# Fitting a helical minibinder to a PTS sugar transporter subunit IIA

Arginines and histidines share this site with leucines, isoleucines and exposed backbone, so a binder has to cover greasy surface without stranding polar groups. The target was PTS sugar transporter subunit IIA from a candidate division KSB1 bacterium, and the binder was a 71-residue design with two helices. Every structure and binding change described here came from computation, and none was measured.

Target sequence: MDKLDLVPFFNESLFVPALQAKSKEGVLEELVTCFVNSGFVRNPAIVLEMIHRREQLGSTGIGHGLAIPHGRSTAAPELMIAFGCSKKGIEWEAMDGEPVHLVFMVIAPPQEQDNKYLPVLGRLVEILSHSRDRDKFRNVNSFSDFIKLLKN

Starting design: SEEQEEEMEKEIEELVKVHQKIRKLIKKLAKIKKKEGGDEEEIEELKEELLEAVDAFFFIALKIIFLMFAN

In silico complex, binder last:
Amino acid sequence: MDKLDLVPFFNESLFVPALQAKSKEGVLEELVTCFVNSGFVRNPAIVLEMIHRREQLGSTGIGHGLAIPHGRSTAAPELMIAFGCSKKGIEWEAMDGEPVHLVFMVIAPPQEQDNKYLPVLGRLVEILSHSRDRDKFRNVNSFSDFIKLLKN
Amino acid sequence: SEEQEEEMEKEIEELVKVHQKIRKLIKKLAKIKKKEGGDEEEIEELKEELLEAVDAFFFIALKIIFLMFAN
């Protein structure tokens, strides 16, 4: 079975290599705004409410400077991923106590024909398991280079 | 290490809490389905809550794997 290709779920309009926000809530809002401005999400309030509900079930900061906020919403017609990077780091309440530098926000519809949501989450964790790969994502400045990292 | 053991215990506590929520939701759904004329809107809301909890359970398992094997 071939590994799931993540490239189709990213878009240049959802690529934020220099997050402006300095807090967890600010980053969530900044990334959801990108989804809305690009036309991938219709209602920011509904999506933020869903993300907050999900965060209450357990932090999406998974350690080693990585967070994967995620959830399903009727405001999203298809599964998409936004990439964010913070040079200074964000307090995300990750269990290892380290600030978050890489954020992959995954928003999906409530029902999927292809059932890709959980496989996408698993694949993200897999490709980000090694510090060398995480370091490469922290230093990427263009969407074309970002896509090259995903393909490798 | 002692720090990794503490982190693991916290993740396991999260997993147990979400598991308990899943069990509670399943019991609520079973009760409503046994009643005649069960509220269809309430059933749908409980199914959505259950899906959210199951998705969170899956992600906590991914966090535990990441804690164990990421470098």

The binder's second helix lay across the site, while its first helix reached the target's L57, M95 and D96. All mutations were in the binder.

## Trial 1: K21Y and E49M

The K21Y/E49M variant was predicted to bind the target better than the starting design, and both mutations were kept. Y21, on the first helix, rested against the target's L57 as the lysine had, and a ring plausibly covers leucine better. Position 49 had no lasting contact either way, though its contribution could not be excluded.

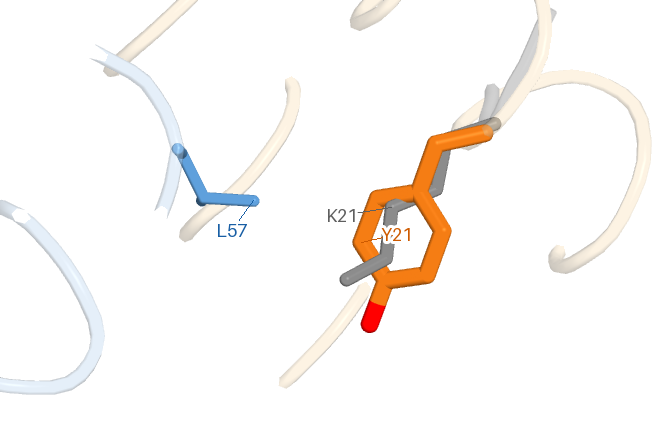
K21Y beside the target's L57, with the old side chain gray, the new one orange and target residues blue, as in all close-ups. Here and below, any dashes link polar atoms that lie close in one sampled model; the discussion ignores those that don't recur across predictions.

## Trial 2: E11Q and E52R

The E11Q/E52R change seemed to hurt predicted binding and was dropped. E52, on the second helix, had formed a salt bridge with the target's R53. Arginine packed against R53, R54 and L57 but brought like charges together, a possible cost. Q11 still touched the target's M95, which lost the binder's K10 and gained its L67.

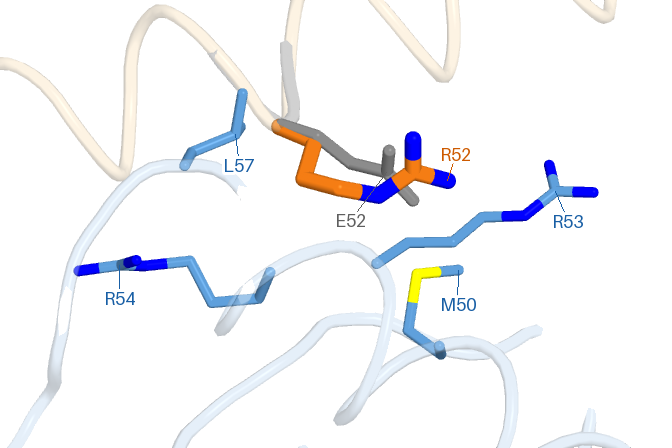
E52R with the target's M50, R53, R54 and L57.

## Trial 3: G37P, E48M, I60T and F69T

Together, G37P, E48M, I60T and F69T made predicted binding stronger, and all were carried forward. Unlike the glutamate, M48 reached the target's P110, a suitable nonpolar partner. T60 gave up a faint contact with the target's L57, T69 grazed its S129, and P37 sat in the binder's loop without a target partner. The methionine offered the clearest explanation but was not tested alone.

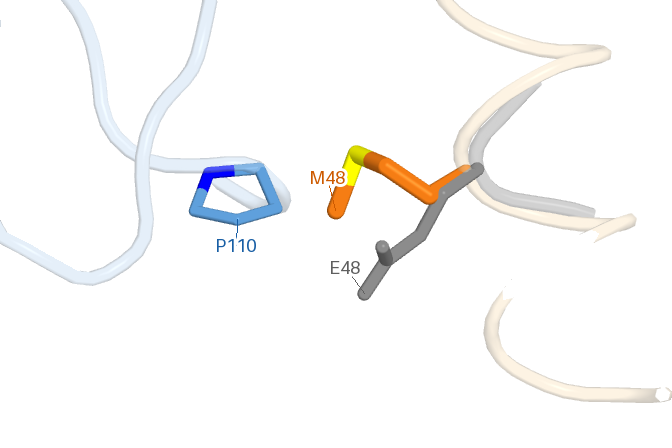
E48M with the target's P110.

## Trial 4: V16E and M68L

The V16E/M68L variant was modelled as about as good a binder as the best design so far, and was not kept. Neither position held a steady contact with the target before or after, consistent with the flat result.

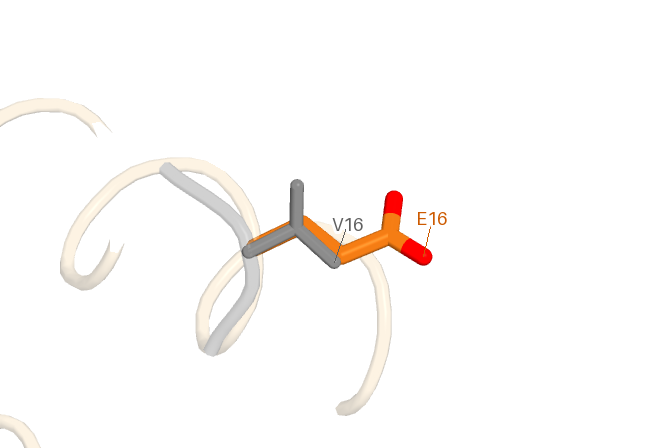
V16E, with no target residue near enough to draw.

## Trial 5: L51P and F66W

L51P with F66W appeared to hurt predicted binding badly, and both were discarded. P51 lost the leucine's packing on the target's R72 and P110, while the binder's M48 shifted from P110 to R53. W66 kept the phenylalanine's partners, added the target's L128, S129 and R134, and hydrogen-bonded to its I62 backbone. Proline may have distorted the second helix, or the indole may have been too bulky.

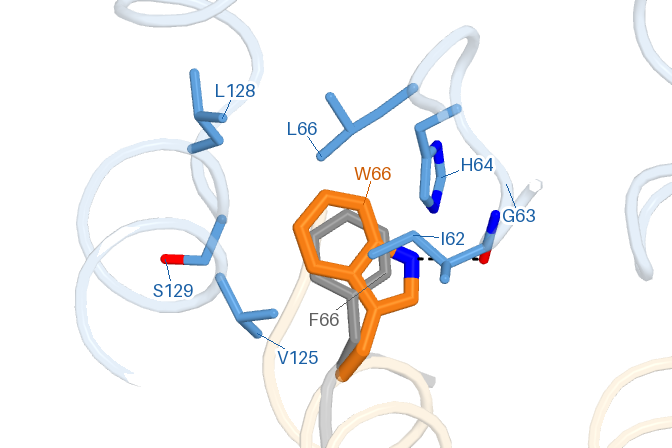
F66W among the target's I62, G63, H64, L66, V125, L128 and S129.

## Trial 6: E52Q and F66Y

E52Q and F66Y made computed binding weaker and were not retained. Q52 exchanged the salt bridge to the target's R53 for packing on R53 and R54 and a hydrogen bond to the M50 backbone. Y66 kept its packing and added hydrogen bonds to the target's R134 and the backbone of G63 and L128. These may not have repaid the cost of taking a hydroxyl out of water.

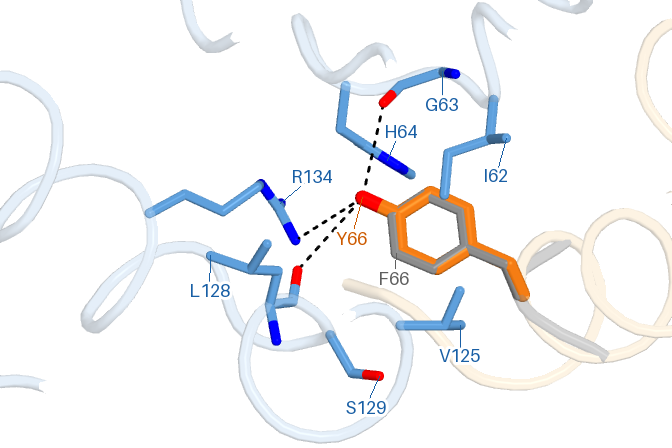
F66Y with the target's I62, G63, H64, V125, L128, S129 and R134.

## Trial 7: F59S and N71D

The F59S/N71D variant was a worse predicted binder than the best design so far and was set aside. F59, on the second helix, had covered the target's T60, I62, I68 and H70. Serine hydrogen-bonded to R54 and H70 but left the isoleucines uncovered, the likelier problem. At the C terminus, D71 kept most of the asparagine's bonds, losing the backbone-to-backbone one with the target's S131.

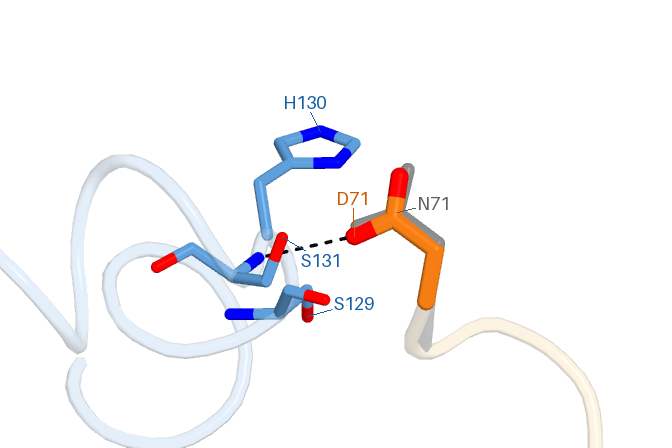
N71D with the target's S129, H130 and S131.

## Trial 8: E11I and A56I

The E11I/A56I change seemed to hurt in the model and was rejected. I11 still met the target's M95, and I56 its R54 and L57. The binder's D55 gained the target's L118, but its E14 lost G58 and its Y21 lost L57. A bulkier, branched side chain at either position may have nudged the first helix away.

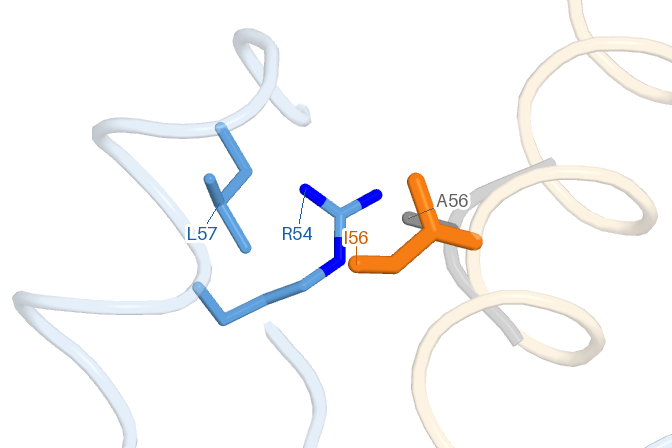
A56I against the target's R54 and L57.

## Trial 9: L51Y and F58A

L51Y and F58A weakened predicted binding and were dropped. Y51 left the target's R72 and P110 and only brushed Q111, and the binder's M48 also lost P110. A58 still touched the target's L118, but with a methyl in place of a ring. Either loss of nonpolar packing could explain the result.

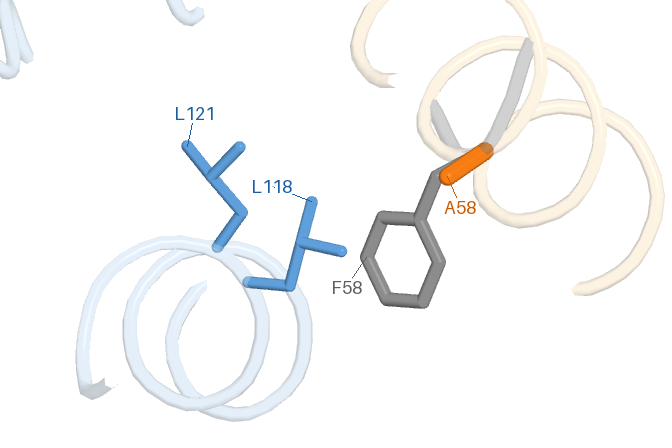
F58A with the target's L118 and L121.

## Trial 10: E7H and D55A

The E7H/D55A variant was expected to bind about as well as the best design so far, which stayed in place. H7 packed on the target's D96 and hydrogen-bonded to its M95 backbone. A55 lost the salt bridge to the target's R72 and only skimmed Y117 and L118, while the binder's L51 left R72 and its E52 gained L57. The bridge was apparently dispensable, unless those gains offset it.

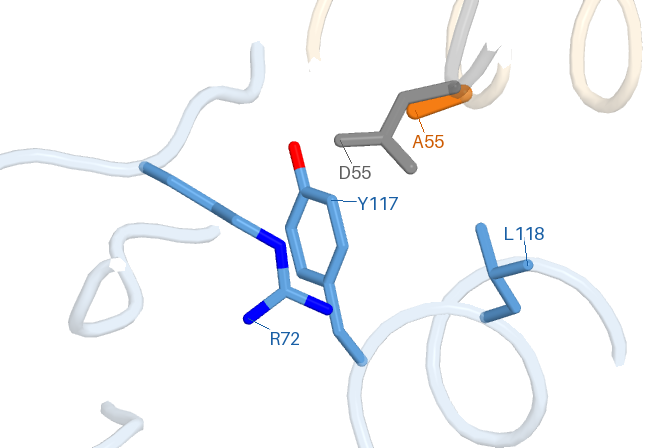
D55A with the target's R72, Y117 and L118.

## Trial 11: E7Y and L67M

E7Y with L67M seemed to do little to predicted binding, and neither was adopted. Y7 stayed on the target's M95 and D96, adding a hydrogen bond to the D96 backbone, and M67 touched M95 as the leucine had. An exposed hydrogen bond competes with water and may be worth little.

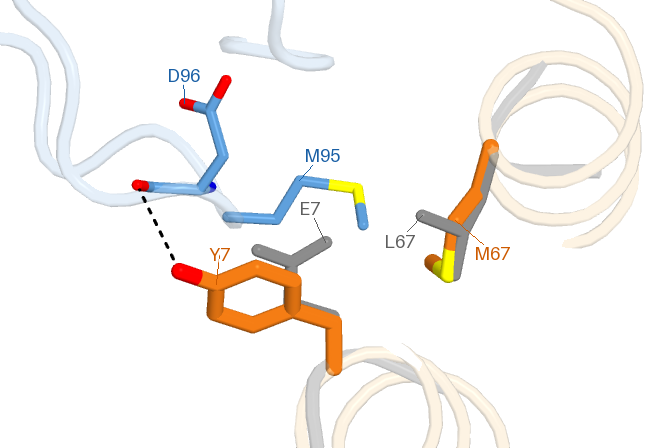
E7Y and L67M beside the target's M95 and D96.

## Trial 12: E7L, E52D, D55W and A70E

E7L, E52D, D55W and A70E made predicted binding far weaker, and the set was discarded. The model could not place this binder reliably, so its contacts explained nothing. The original residues had met the target's M95 and D96, R53, R72 and Y117, and S129, respectively, so the mutations spanned the interface.

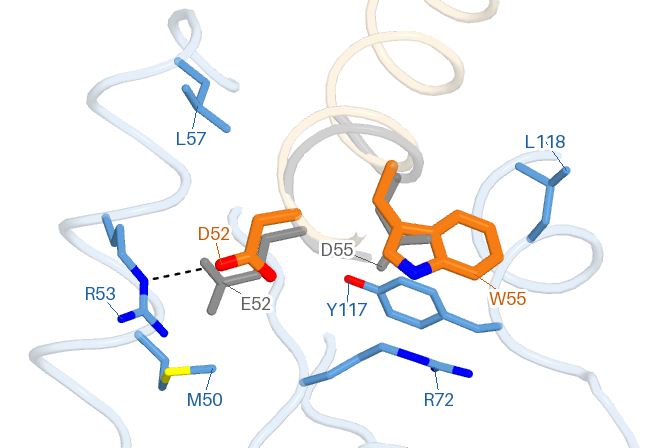
D55W and E52D with the target's M50, R53, L57, R72, Y117 and L118.

## Trial 13: E14D and F66I

The E14D/F66I variant was a much worse computed binder than the best design so far and was not kept. The shorter D14 no longer reached the target's G58. I66 held the target's I62 and V125 and gained M95, but lost G63, H64 and L66. The binder's L62 also left V125, and its A70 and N71 lost contacts with S129, suggesting that the phenyl ring had helped seat this end of the helix.

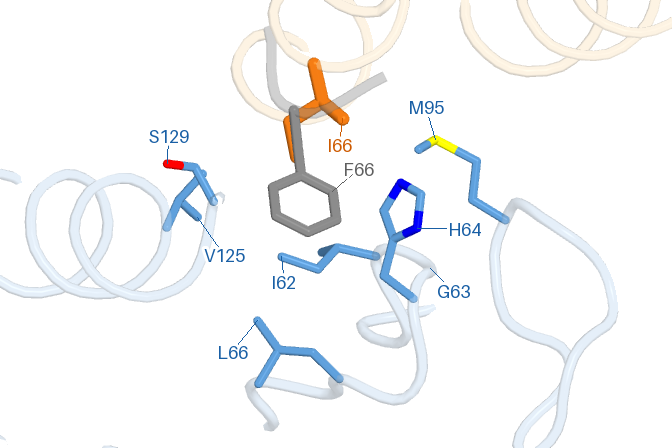
F66I with the target's I62, G63, H64, L66, M95, V125 and S129.

## Trial 14: A56Y, F58L, F66V and A70E

The combination of A56Y, F58L, F66V and A70E appeared to hurt predicted binding severely and was abandoned. No trustworthy binding geometry emerged. Alanines facing the target's R54, L57 and S129 had been enlarged, and rings on its L118 and around its I62 removed, so crowding and lost packing were both possible.

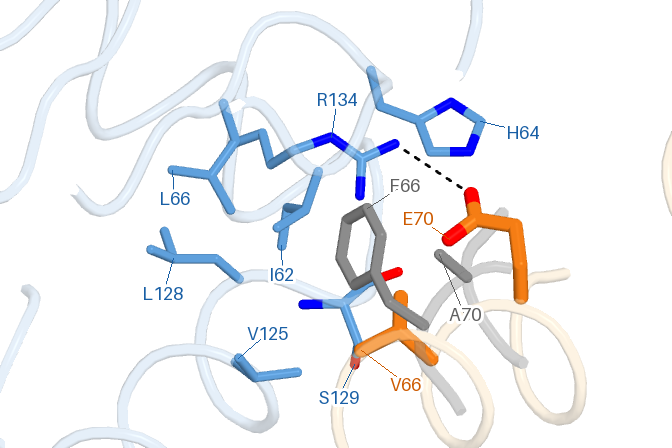
F66V and A70E with the target's I62, H64, L66, V125, L128, S129 and R134.

## Trial 15: F59A and N71D

F59A and N71D made modelled binding weaker and were dropped. A59 made only glancing contact with the target's R54 and H70, again leaving I62 and I68 without the ring. D71 behaved as in trial 7. Because it accompanied both replacements of F59, the blame could not be separated.

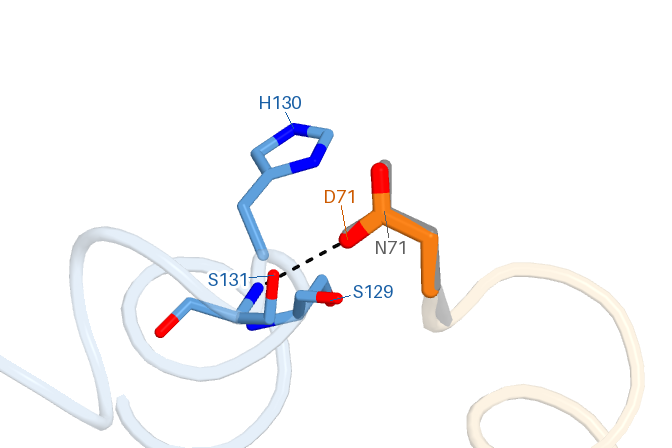
N71D beside the target's S129, H130 and S131.

## Trial 16: E2P, E7Q, V16E and E52G

The E2P/E7Q/V16E/E52G variant was predicted to roughly match the best design so far and did not replace it. Positions 2 and 16 stayed off the target, Q7 retained the target's M95 and D96, and the binder's D55 gained L118. G52 lost the R53 salt bridge and just grazed L57, so losing that bridge seemed an insufficient explanation for trials 2 and 6.

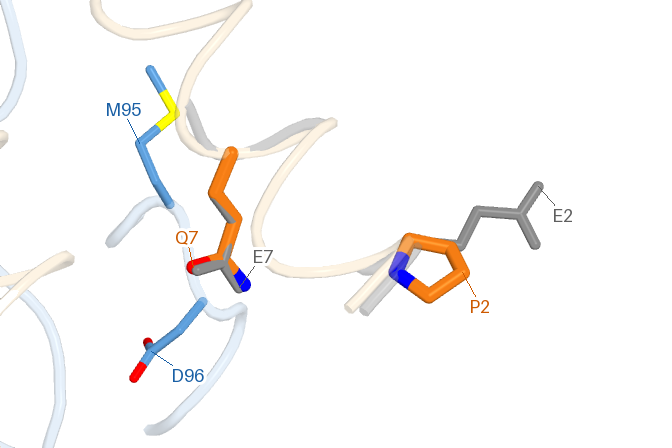
E7Q and E2P, shown with the target's M95 and D96.

## Trial 17: E11L and N71Q

The E11L/N71Q change seemed to leave predicted binding much the same and was not carried forward. L11 packed on the target's M95 as the glutamate had. Q71 preserved the main-chain bonds and the bond to the target's H130, but lost the side-chain bond to the S131 backbone. The binder's A70 left S129 and its D55 gained L118, so small effects may have cancelled.

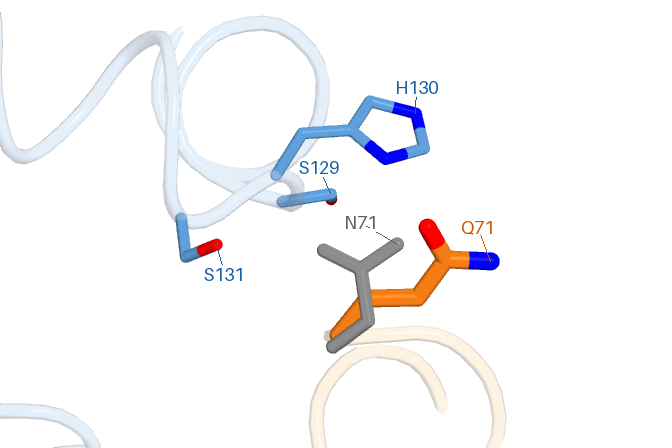
N71Q with the target's S129, H130 and S131.

## Trial 18: E7M and E11L

E7M and E11L made predicted binding stronger, and both were kept. The partners were unchanged, with M7 on the target's M95 and D96 and L11 on M95. Nonpolar side chains probably suited the methionine better and removed negative charge near the aspartate. L11 had brought no gain alongside N71Q, so M7 or the pairing may have mattered.

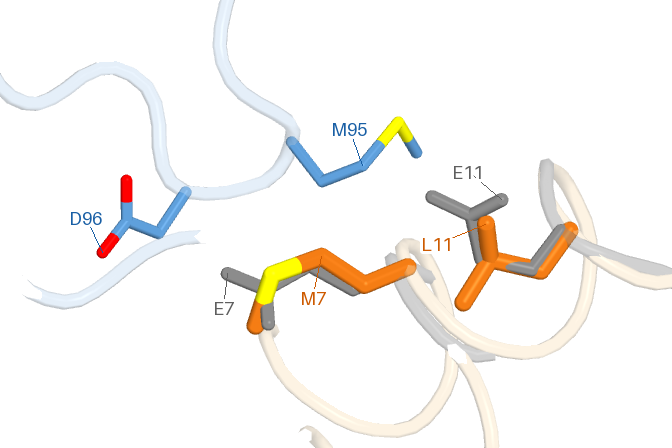
E7M and E11L with the target's M95 and D96.

## What this target wants from a binder

The best design combined the mutations of trials 1, 3 and 18. It was predicted to bind far better than the start, with a confidently modelled interface.

Final design: SEEQEEMMEKLIEELVKVHQYIRKLIKKLAKIKKKEPGDEEEIEELKMMLLEAVDAFFFTALKIIFLMTAN

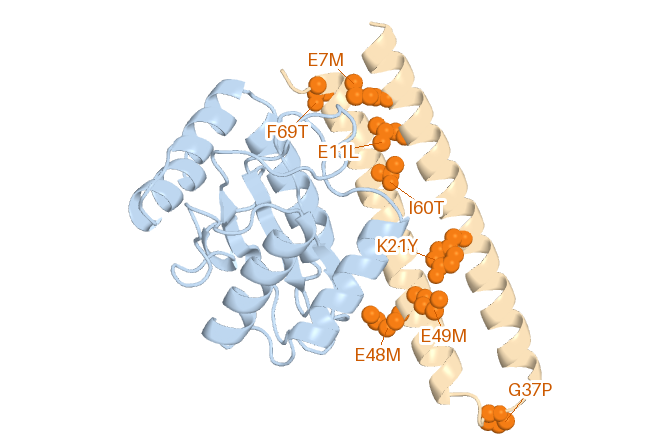
The final complex, with the target pale blue, the binder pale orange and side chains that differ from the start as orange spheres.

The predictions favored a nonpolar core on the binder's second helix: F59 over the target's I62, I68 and H70, F66 between its I62–L66 loop and V125, F58 on its L118, and L51 on its R72 and P110. Every variant replacing one of these fared worse, although each carried other mutations. The binder's L62, on the target's L121 and V125, was never varied.

Around that core, the predictions favored hydrophobic side chains over charged ones: M7 and L11 at the target's M95, Y21 at its L57, and M48 at its P110. The binder's salt bridges from E52 and D55 each looked expendable, and its C terminus accepted asparagine or glutamine against the target's S129–S131.

The model argued against shrinking the core rings, enlarging F66 for extra hydrogen bonds, or putting proline at 51. More tentatively, it disfavored arginine at 52, facing the target's R53, and larger side chains in place of the binder's A56 and A70.